# Mutating a nanobody against a RelE/ParE family toxin

The target was a RelE/ParE family toxin from a type II toxin-antitoxin system of Hyphomicrobiales: MRRVLLTAAAQADIEEALDWYKERAPAVVPRFREALQVAVARIAENSKQFPILSHQTRRVLLRRFPYIVIFRETRDRAYIVAVFHASRDIRKFH

The starting binder was a 114-residue nanobody (VHH): QVQLVESGGGLVQAGGSLRLSCAASGSKLRDYDTGWYRQAPGKQRELVAAILLFNVKSYADSVKGRFTLSRDNAKNTVYLQMNSLKPEDTAVYYCNVEKDREYWGQGTQVTVSS

Here is the predicted structure of the unmutated complex.
Amino acid sequence: MRRVLLTAAAQADIEEALDWYKERAPAVVPRFREALQVAVARIAENSKQFPILSHQTRRVLLRRFPYIVIFRETRDRAYIVAVFHASRDIRKFH
Amino acid sequence: QVQLVESGGGLVQAGGSLRLSCAASGSKLRDYDTGWYRQAPGKQRELVAAILLFNVKSYADSVKGRFTLSRDNAKNTVYLQMNSLKPEDTAVYYCNVEKDREYWGQGTQVTVSS
């Protein structure tokens, strides 16, 4: 079991996604939050199950949402460093 | 500075229950990642339960289904409800919070007799 923390950049990414849903589909917001909760729980329990993206980073696709969570891990922590729409070019993390 | 005070430890028979409390001052607990650790004599300190991002609660396999976390933001306190206690749960229990740095409580002793 590993502690999971959020960088300022990732926090801003999440707020951007939430603001987009609040304006267009406010009923979806609780489900998006739940998908994030599930991703955090899975990272905390077994971060190694997720594929390596580049360097010491891994990626998680949110359930039922086209968003990707990028995290970096240390021995006892996982740091979520980005959250962005899957249509974005993620090659920048390679 | 964040100050943490644990309470609620004690001696209990196997199968019994205890509720540990961690009262914080100097900052709001809702802004922190909160964990409960335990350390038995001669053992390394281990993380047993945590309230993570988005209020995600996570538990070590050894306590899953028996221990329950909760937070009362009005009282700025985190609770660890420990049910179906076993002798293996005997340890000093520490509250920990983390944001930019870690802060630790002094610990509370839990002793489970057979």

In the starting model, the nanobody covered the toxin's N-terminal strand and a neighboring helical face bearing Leu36, Gln37, Val40 and Ala41. Its CDR2 loop laid Leu52, Leu53, Phe54 and Val56 across this largely hydrophobic surface. Alongside, toxin Arg3 was held by nanobody Asp33, Tyr37 and Asn96, while toxin Arg77 paired with Glu98 and Glu102 of CDR3. Numbering runs sequentially along each chain and follows no antibody scheme.

Nothing was measured at the bench: every structure and every effect came from computational prediction. Each mutant was made from the running best and compared with it.

## Ser58His

The Ser58His mutant was predicted to bind far worse than the starting design. The small CDR2 serine had rested against toxin Met1. With histidine, the complex could not be modelled reliably, leaving no new contacts to inspect. An imidazole ring may have been too bulky beside the toxin's N-terminus.

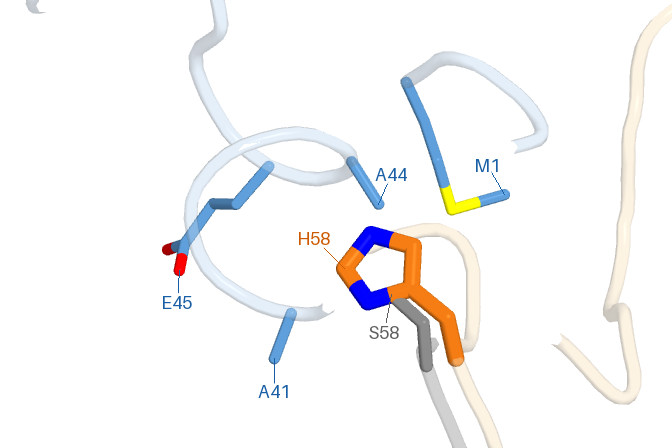
Ser58His, with the old side chain in gray, the new one in orange, and toxin Met1, Ala41, Ala44 and Glu45 in blue. The close-ups each come from a single predicted structure, whose polar contacts are dashed; the text goes by what most predictions agree on, which may be fewer bonds.

## Leu52Tyr

Leu52Tyr also made predicted binding far worse. This CDR2 leucine had spanned strand and helix, touching toxin Arg3 and Val40, whereas the tyrosine mutant found no convincing placement. Either the large ring or the burial of its hydroxyl could have been responsible.

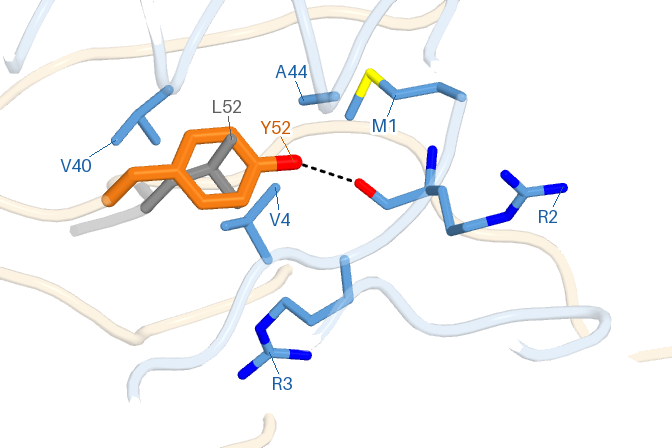
Leu52Tyr among toxin residues including Arg3, Val4, Val40 and Ala44.

## Leu52Phe

With Leu52Phe, the nanobody was again predicted to bind far worse, and the starting design remained the running best. No dependable arrangement replaced the leucine's contacts with toxin Arg3 and Val40. Since phenylalanine lacks tyrosine's hydroxyl, the rigid aromatic ring became the likelier problem.

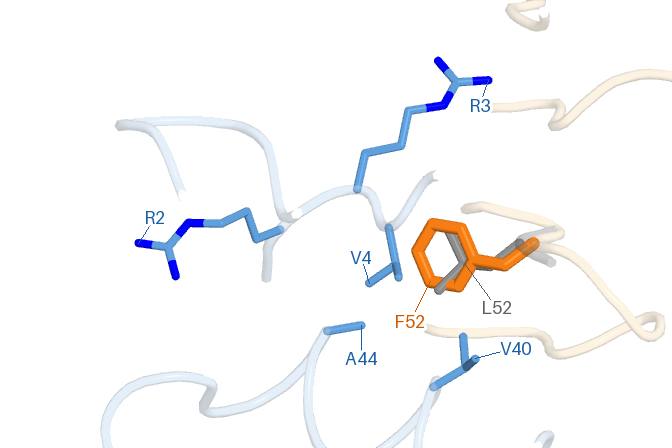
Leu52Phe beside toxin Arg2, Arg3, Val4, Val40 and Ala44.

## Asp33Ser

Asp33Ser, in CDR1, was predicted to bind better and became the running best. Aspartate had made a salt bridge and a backbone hydrogen bond with toxin Arg3, and lay against both that residue and Leu5. Serine kept the backbone bond, exchanged the salt bridge for a hydrogen bond and gave up the packing. Those contacts do not readily explain a gain, though aspartate may have met the arginine in an awkward geometry.

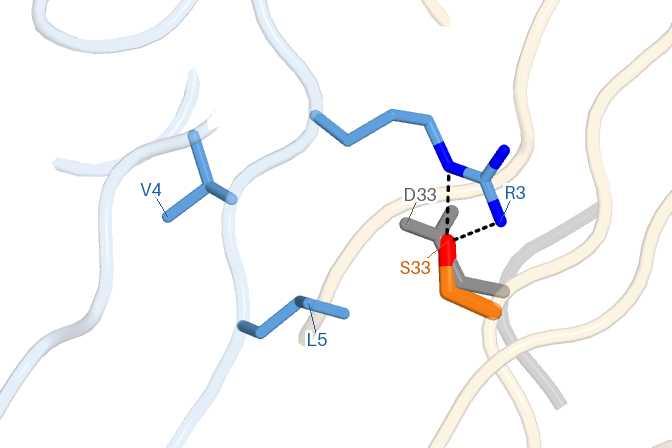
Asp33Ser next to toxin Arg3, Val4 and Leu5.

## Phe54Leu

Phe54Leu left predicted binding about the same and was not adopted at this step. The CDR2 phenylalanine had reached toxin Ile14, Leu36, Gln37 and Val40. Leucine retained the contacts with Leu36 and Gln37, including the backbone hydrogen bond to the latter, so the ring's extra reach seemed to add little.

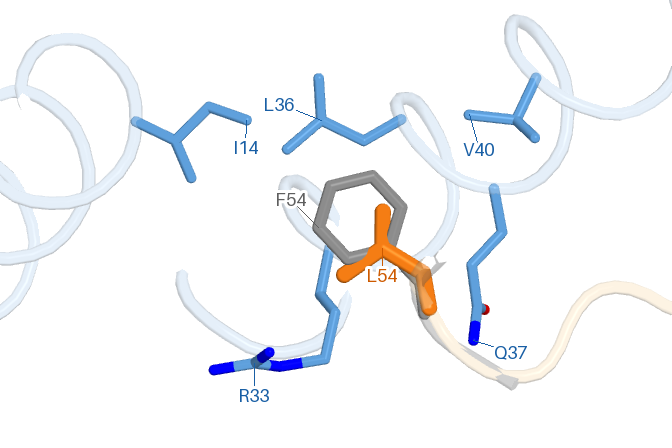
Phe54Leu with toxin Ile14, Arg33, Leu36, Gln37 and Val40.

## Thr34Leu + Val97Pro

The double mutant Thr34Leu + Val97Pro was predicted to bind far worse. Thr34 in CDR1 and Val97 in CDR3 had only grazed toxin Arg3, and the mutant gave no trustworthy complex. Both sat next to nanobody residues that held this arginine. Proline removes a backbone hydrogen-bond donor and leucine adds bulk, so either might have distorted that support, but their effects could not be separated.

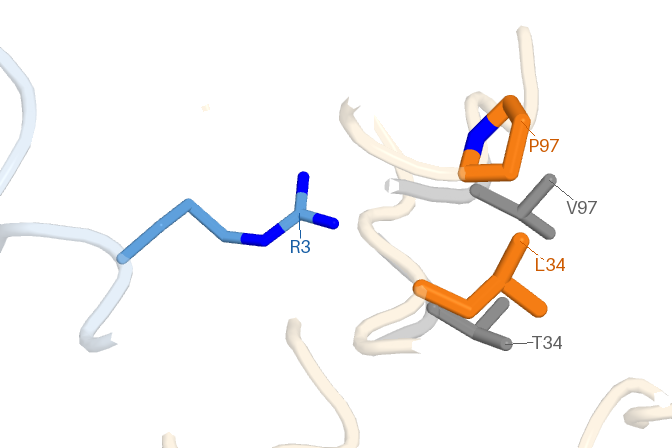
Thr34Leu + Val97Pro near toxin Arg3, with the mutant laid onto the earlier design's pose.

## Glu98Gln + Glu102Thr

Predicted binding was far worse for Glu98Gln + Glu102Thr. Both CDR3 glutamates had formed salt bridges with toxin Arg77, and Glu98 also leaned on toxin Leu5. With neutral replacements, the nanobody's position on the toxin became uncertain. Lost charge pairing is the natural inference, although this mutant could not show whether one glutamate would have sufficed.

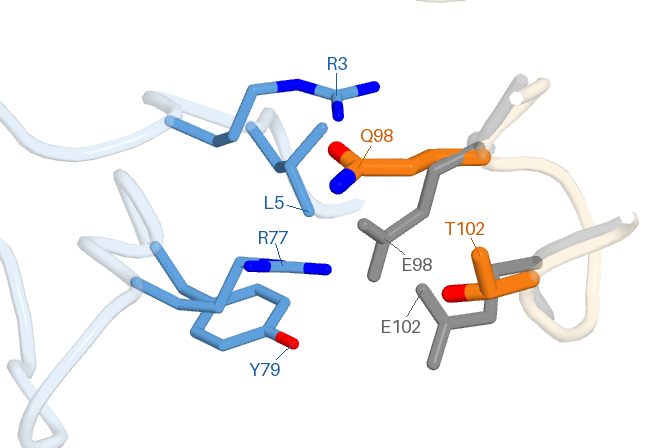
Glu98Gln + Glu102Thr superimposed on the earlier design's pose, with toxin Arg3, Leu5, Arg77 and Tyr79.

## Leu52Ala

The Leu52Ala mutant was predicted to bind worse. Where leucine had fitted against toxin Arg3 and Val40, alanine only brushed Val4 and Val40. Nearby, nanobody Leu53 lost toxin Val4 and Leu5, and Phe54 lost toxin Val40. New contacts appeared from nanobody Ser33 to toxin Leu5 and from Phe54 to toxin Arg33, along with a hydrogen bond from Glu98 to toxin Tyr79. These apparently could not make up for an underfilled space between strand and helix.

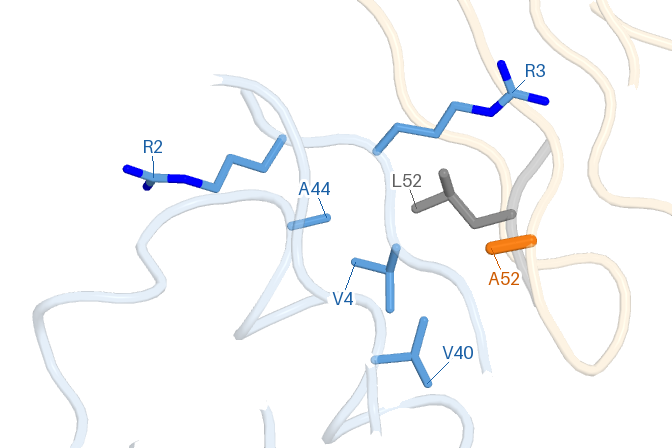
Leu52Ala facing toxin Arg2, Arg3, Val4, Val40 and Ala44.

## Leu52Ile

Leu52Ile was likewise predicted to bind worse, so the Asp33Ser design stayed the running best. Isoleucine kept toxin Val40 but touched Val4 in place of Arg3. Because the two side chains match in size and differ in where they branch, the result suggested that shape mattered here as well as volume.

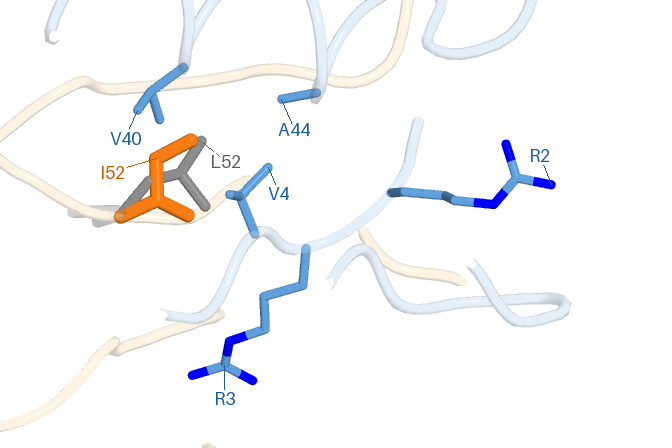
Leu52Ile with toxin Arg2, Arg3, Val4, Val40 and Ala44 around it.

## Ser33Glu + Phe54Leu

Together, Ser33Glu + Phe54Leu gave better predicted binding, and both were carried forward. Glu33 kept the backbone hydrogen bond to toxin Arg3, replaced serine's other hydrogen bond with a salt bridge and reached toxin Leu5. Leu54 again held toxin Leu36 and Gln37 while letting go of Ile14 and Val40.

Phe54Leu alone had made little difference in the same background, which pointed to Glu33, by itself or in concert with the leucine. The original aspartate had made similar contacts, so glutamate's advantage may have been the extra length with which to pair comfortably.

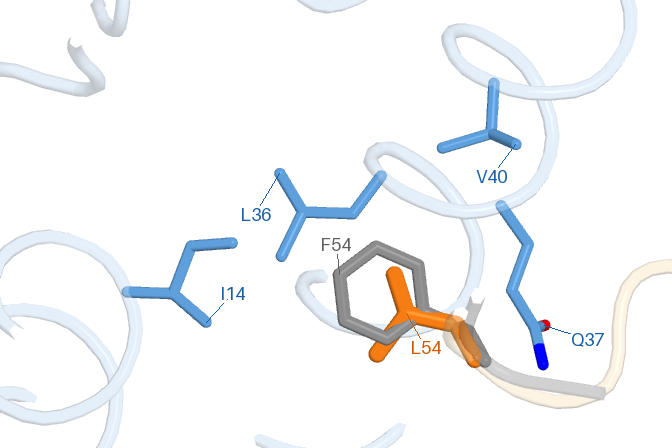
The Phe54Leu mutation of this pair, with toxin Ile14, Leu36, Gln37 and Val40.

## Leu52Phe alongside Glu33 and Leu54

On the new running best, Leu52Phe was once more predicted to bind far worse. Leucine had still been in contact with toxin Arg3 and Val40, and the ring again left the binding mode unresolved. A smaller residue at nanobody position 54 had apparently made no room for an aromatic at 52.

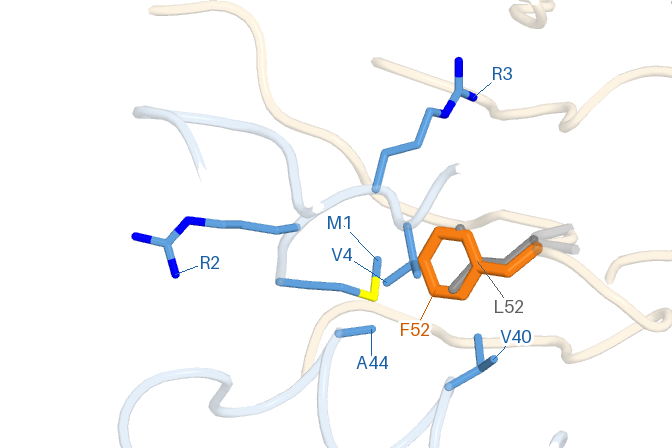
Leu52Phe shown with toxin Met1, Arg2, Arg3, Val4, Val40 and Ala44.

## Leu53Ile

Leu53Ile was predicted to bind better and took over as the running best. The CDR2 leucine had touched toxin Val4, Leu5, Leu6 and Val40; isoleucine kept only Leu6 and Val40. Nanobody Ser58 also lost its contact with toxin Met1. The contacts therefore did not explain the improvement. A beta-branched residue may have steadied the loop, but that is conjecture.

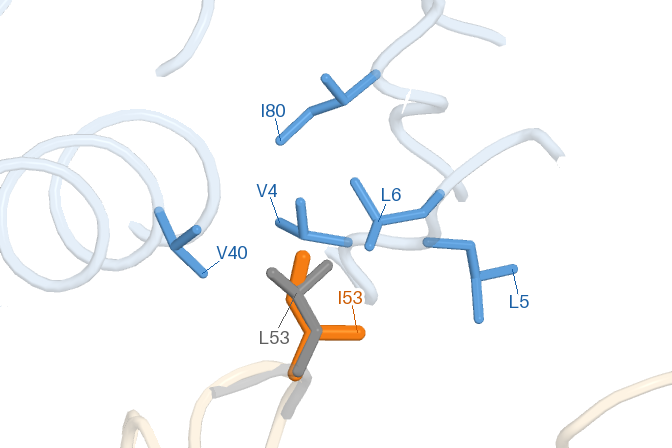
Leu53Ile beside toxin Val4, Leu5, Leu6, Val40 and Ile80.

## Asn55Asp

Predicted binding was essentially unchanged by Asn55Asp, which was not kept. Although position 55 lay between contacting residues of CDR2, neither asparagine nor aspartate engaged the toxin consistently, so the added charge had no evident partner.

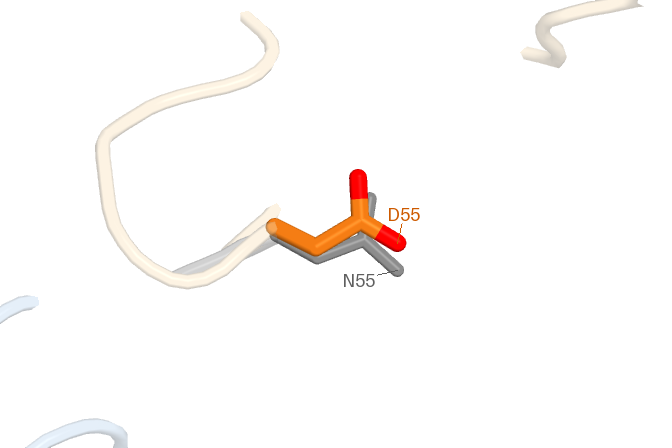
Asn55Asp, with no toxin residue close enough to be drawn.

## Asp31Glu

The Asp31Glu mutant was predicted to bind about as well as the running best and did not replace it. This CDR1 aspartate had no lasting contact with the toxin, and lengthening it by a methylene group created none.

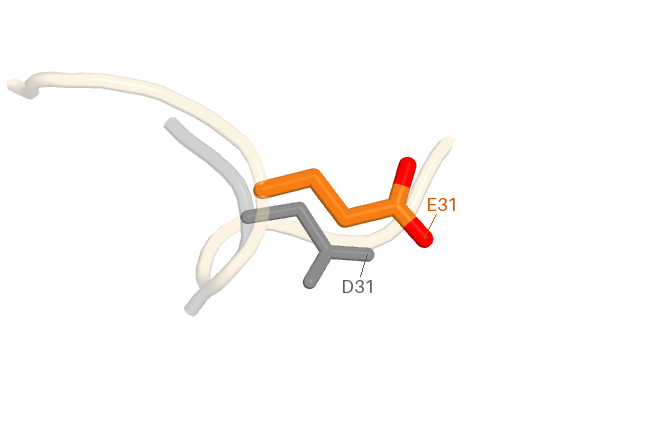
Asp31Glu, with no toxin residue near enough to appear.

## Asn55Asp + Asp100Val

Combining Asn55Asp + Asp100Val made no appreciable difference to predicted binding, and the running best stood. Neither position, in CDR2 and CDR3 respectively, held the toxin before or after. A salt bridge that nanobody Glu98 had by then formed with toxin Arg3 was lost, suggesting that this particular pairing was dispensable.

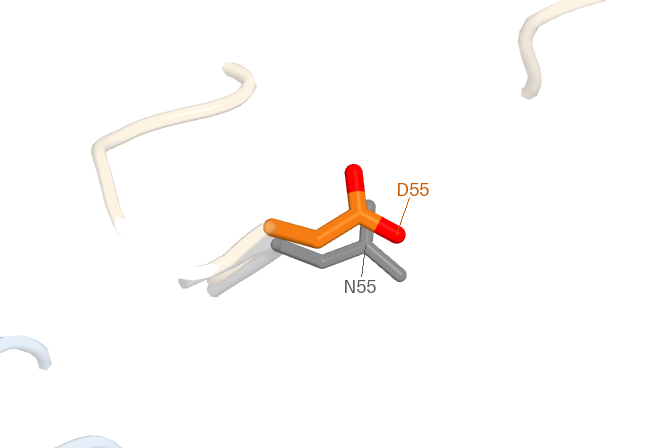
The Asn55Asp mutation of this pair, with no toxin residue within drawing distance.

## Asp100Val

On its own, Asp100Val was also predicted to bind about the same and was set aside. Neither the acid nor the valine made a persistent toxin contact, so this charge seemed to contribute little despite lying between nanobody Glu98 and Glu102.

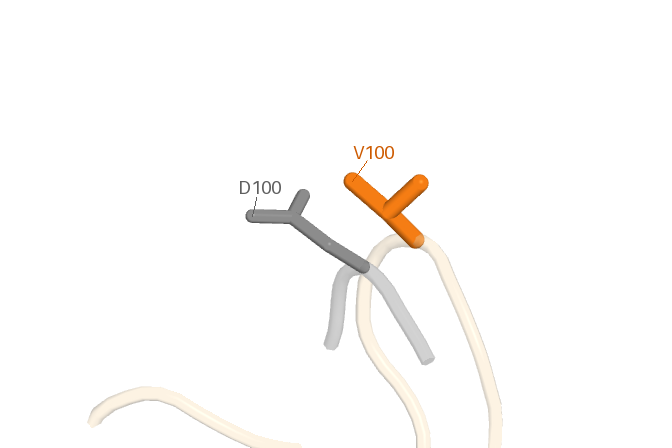
Asp100Val, with no toxin residue close enough to show.

## The best design

The best design overall carried Asp33Glu + Leu53Ile + Phe54Leu, with position 33 having passed through serine. It was predicted to bind far better than the starting nanobody, and its interface was modelled with confidence.

Its sequence was: QVQLVESGGGLVQAGGSLRLSCAASGSKLRDYETGWYRQAPGKQRELVAAILILNVKSYADSVKGRFTLSRDNAKNTVYLQMNSLKPEDTAVYYCNVEKDREYWGQGTQVTVSS

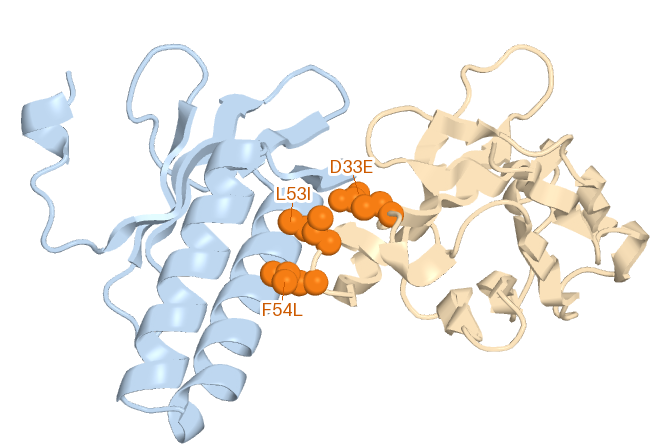
The whole final complex, with the toxin in pale blue, the nanobody in pale orange and the side chains that differ from the start as orange spheres.

## What this target wants from a binder

The predictions favored aliphatic CDR2 side chains over the toxin's strand and helix, centered on toxin Val40. Nanobody position 52 was demanding: leucine was preferred to alanine and isoleucine, and strongly preferred to the aromatics tried. Isoleucine was favored over leucine at 53, while leucine and phenylalanine served about equally at 54.

Around the toxin's arginines, the predictions favored well-placed acidic partners: glutamate at nanobody position 33 for Arg3, where serine also outdid aspartate, and the Glu98 and Glu102 pair for Arg77. Nanobody Tyr37 and Asn96 hydrogen-bonded to toxin Arg3, Leu47 and Val56 added packing, and Lys64 paired with toxin Glu45, though none of these was tested by mutation. The substitutions tried at nanobody positions 31, 55 and 100 were tolerated without benefit.

On these predictions, the changes to avoid in the binder were altering the size or branching of Leu52, placing histidine at 58, neutralizing Glu98 and Glu102 together, and combining Thr34Leu with Val97Pro.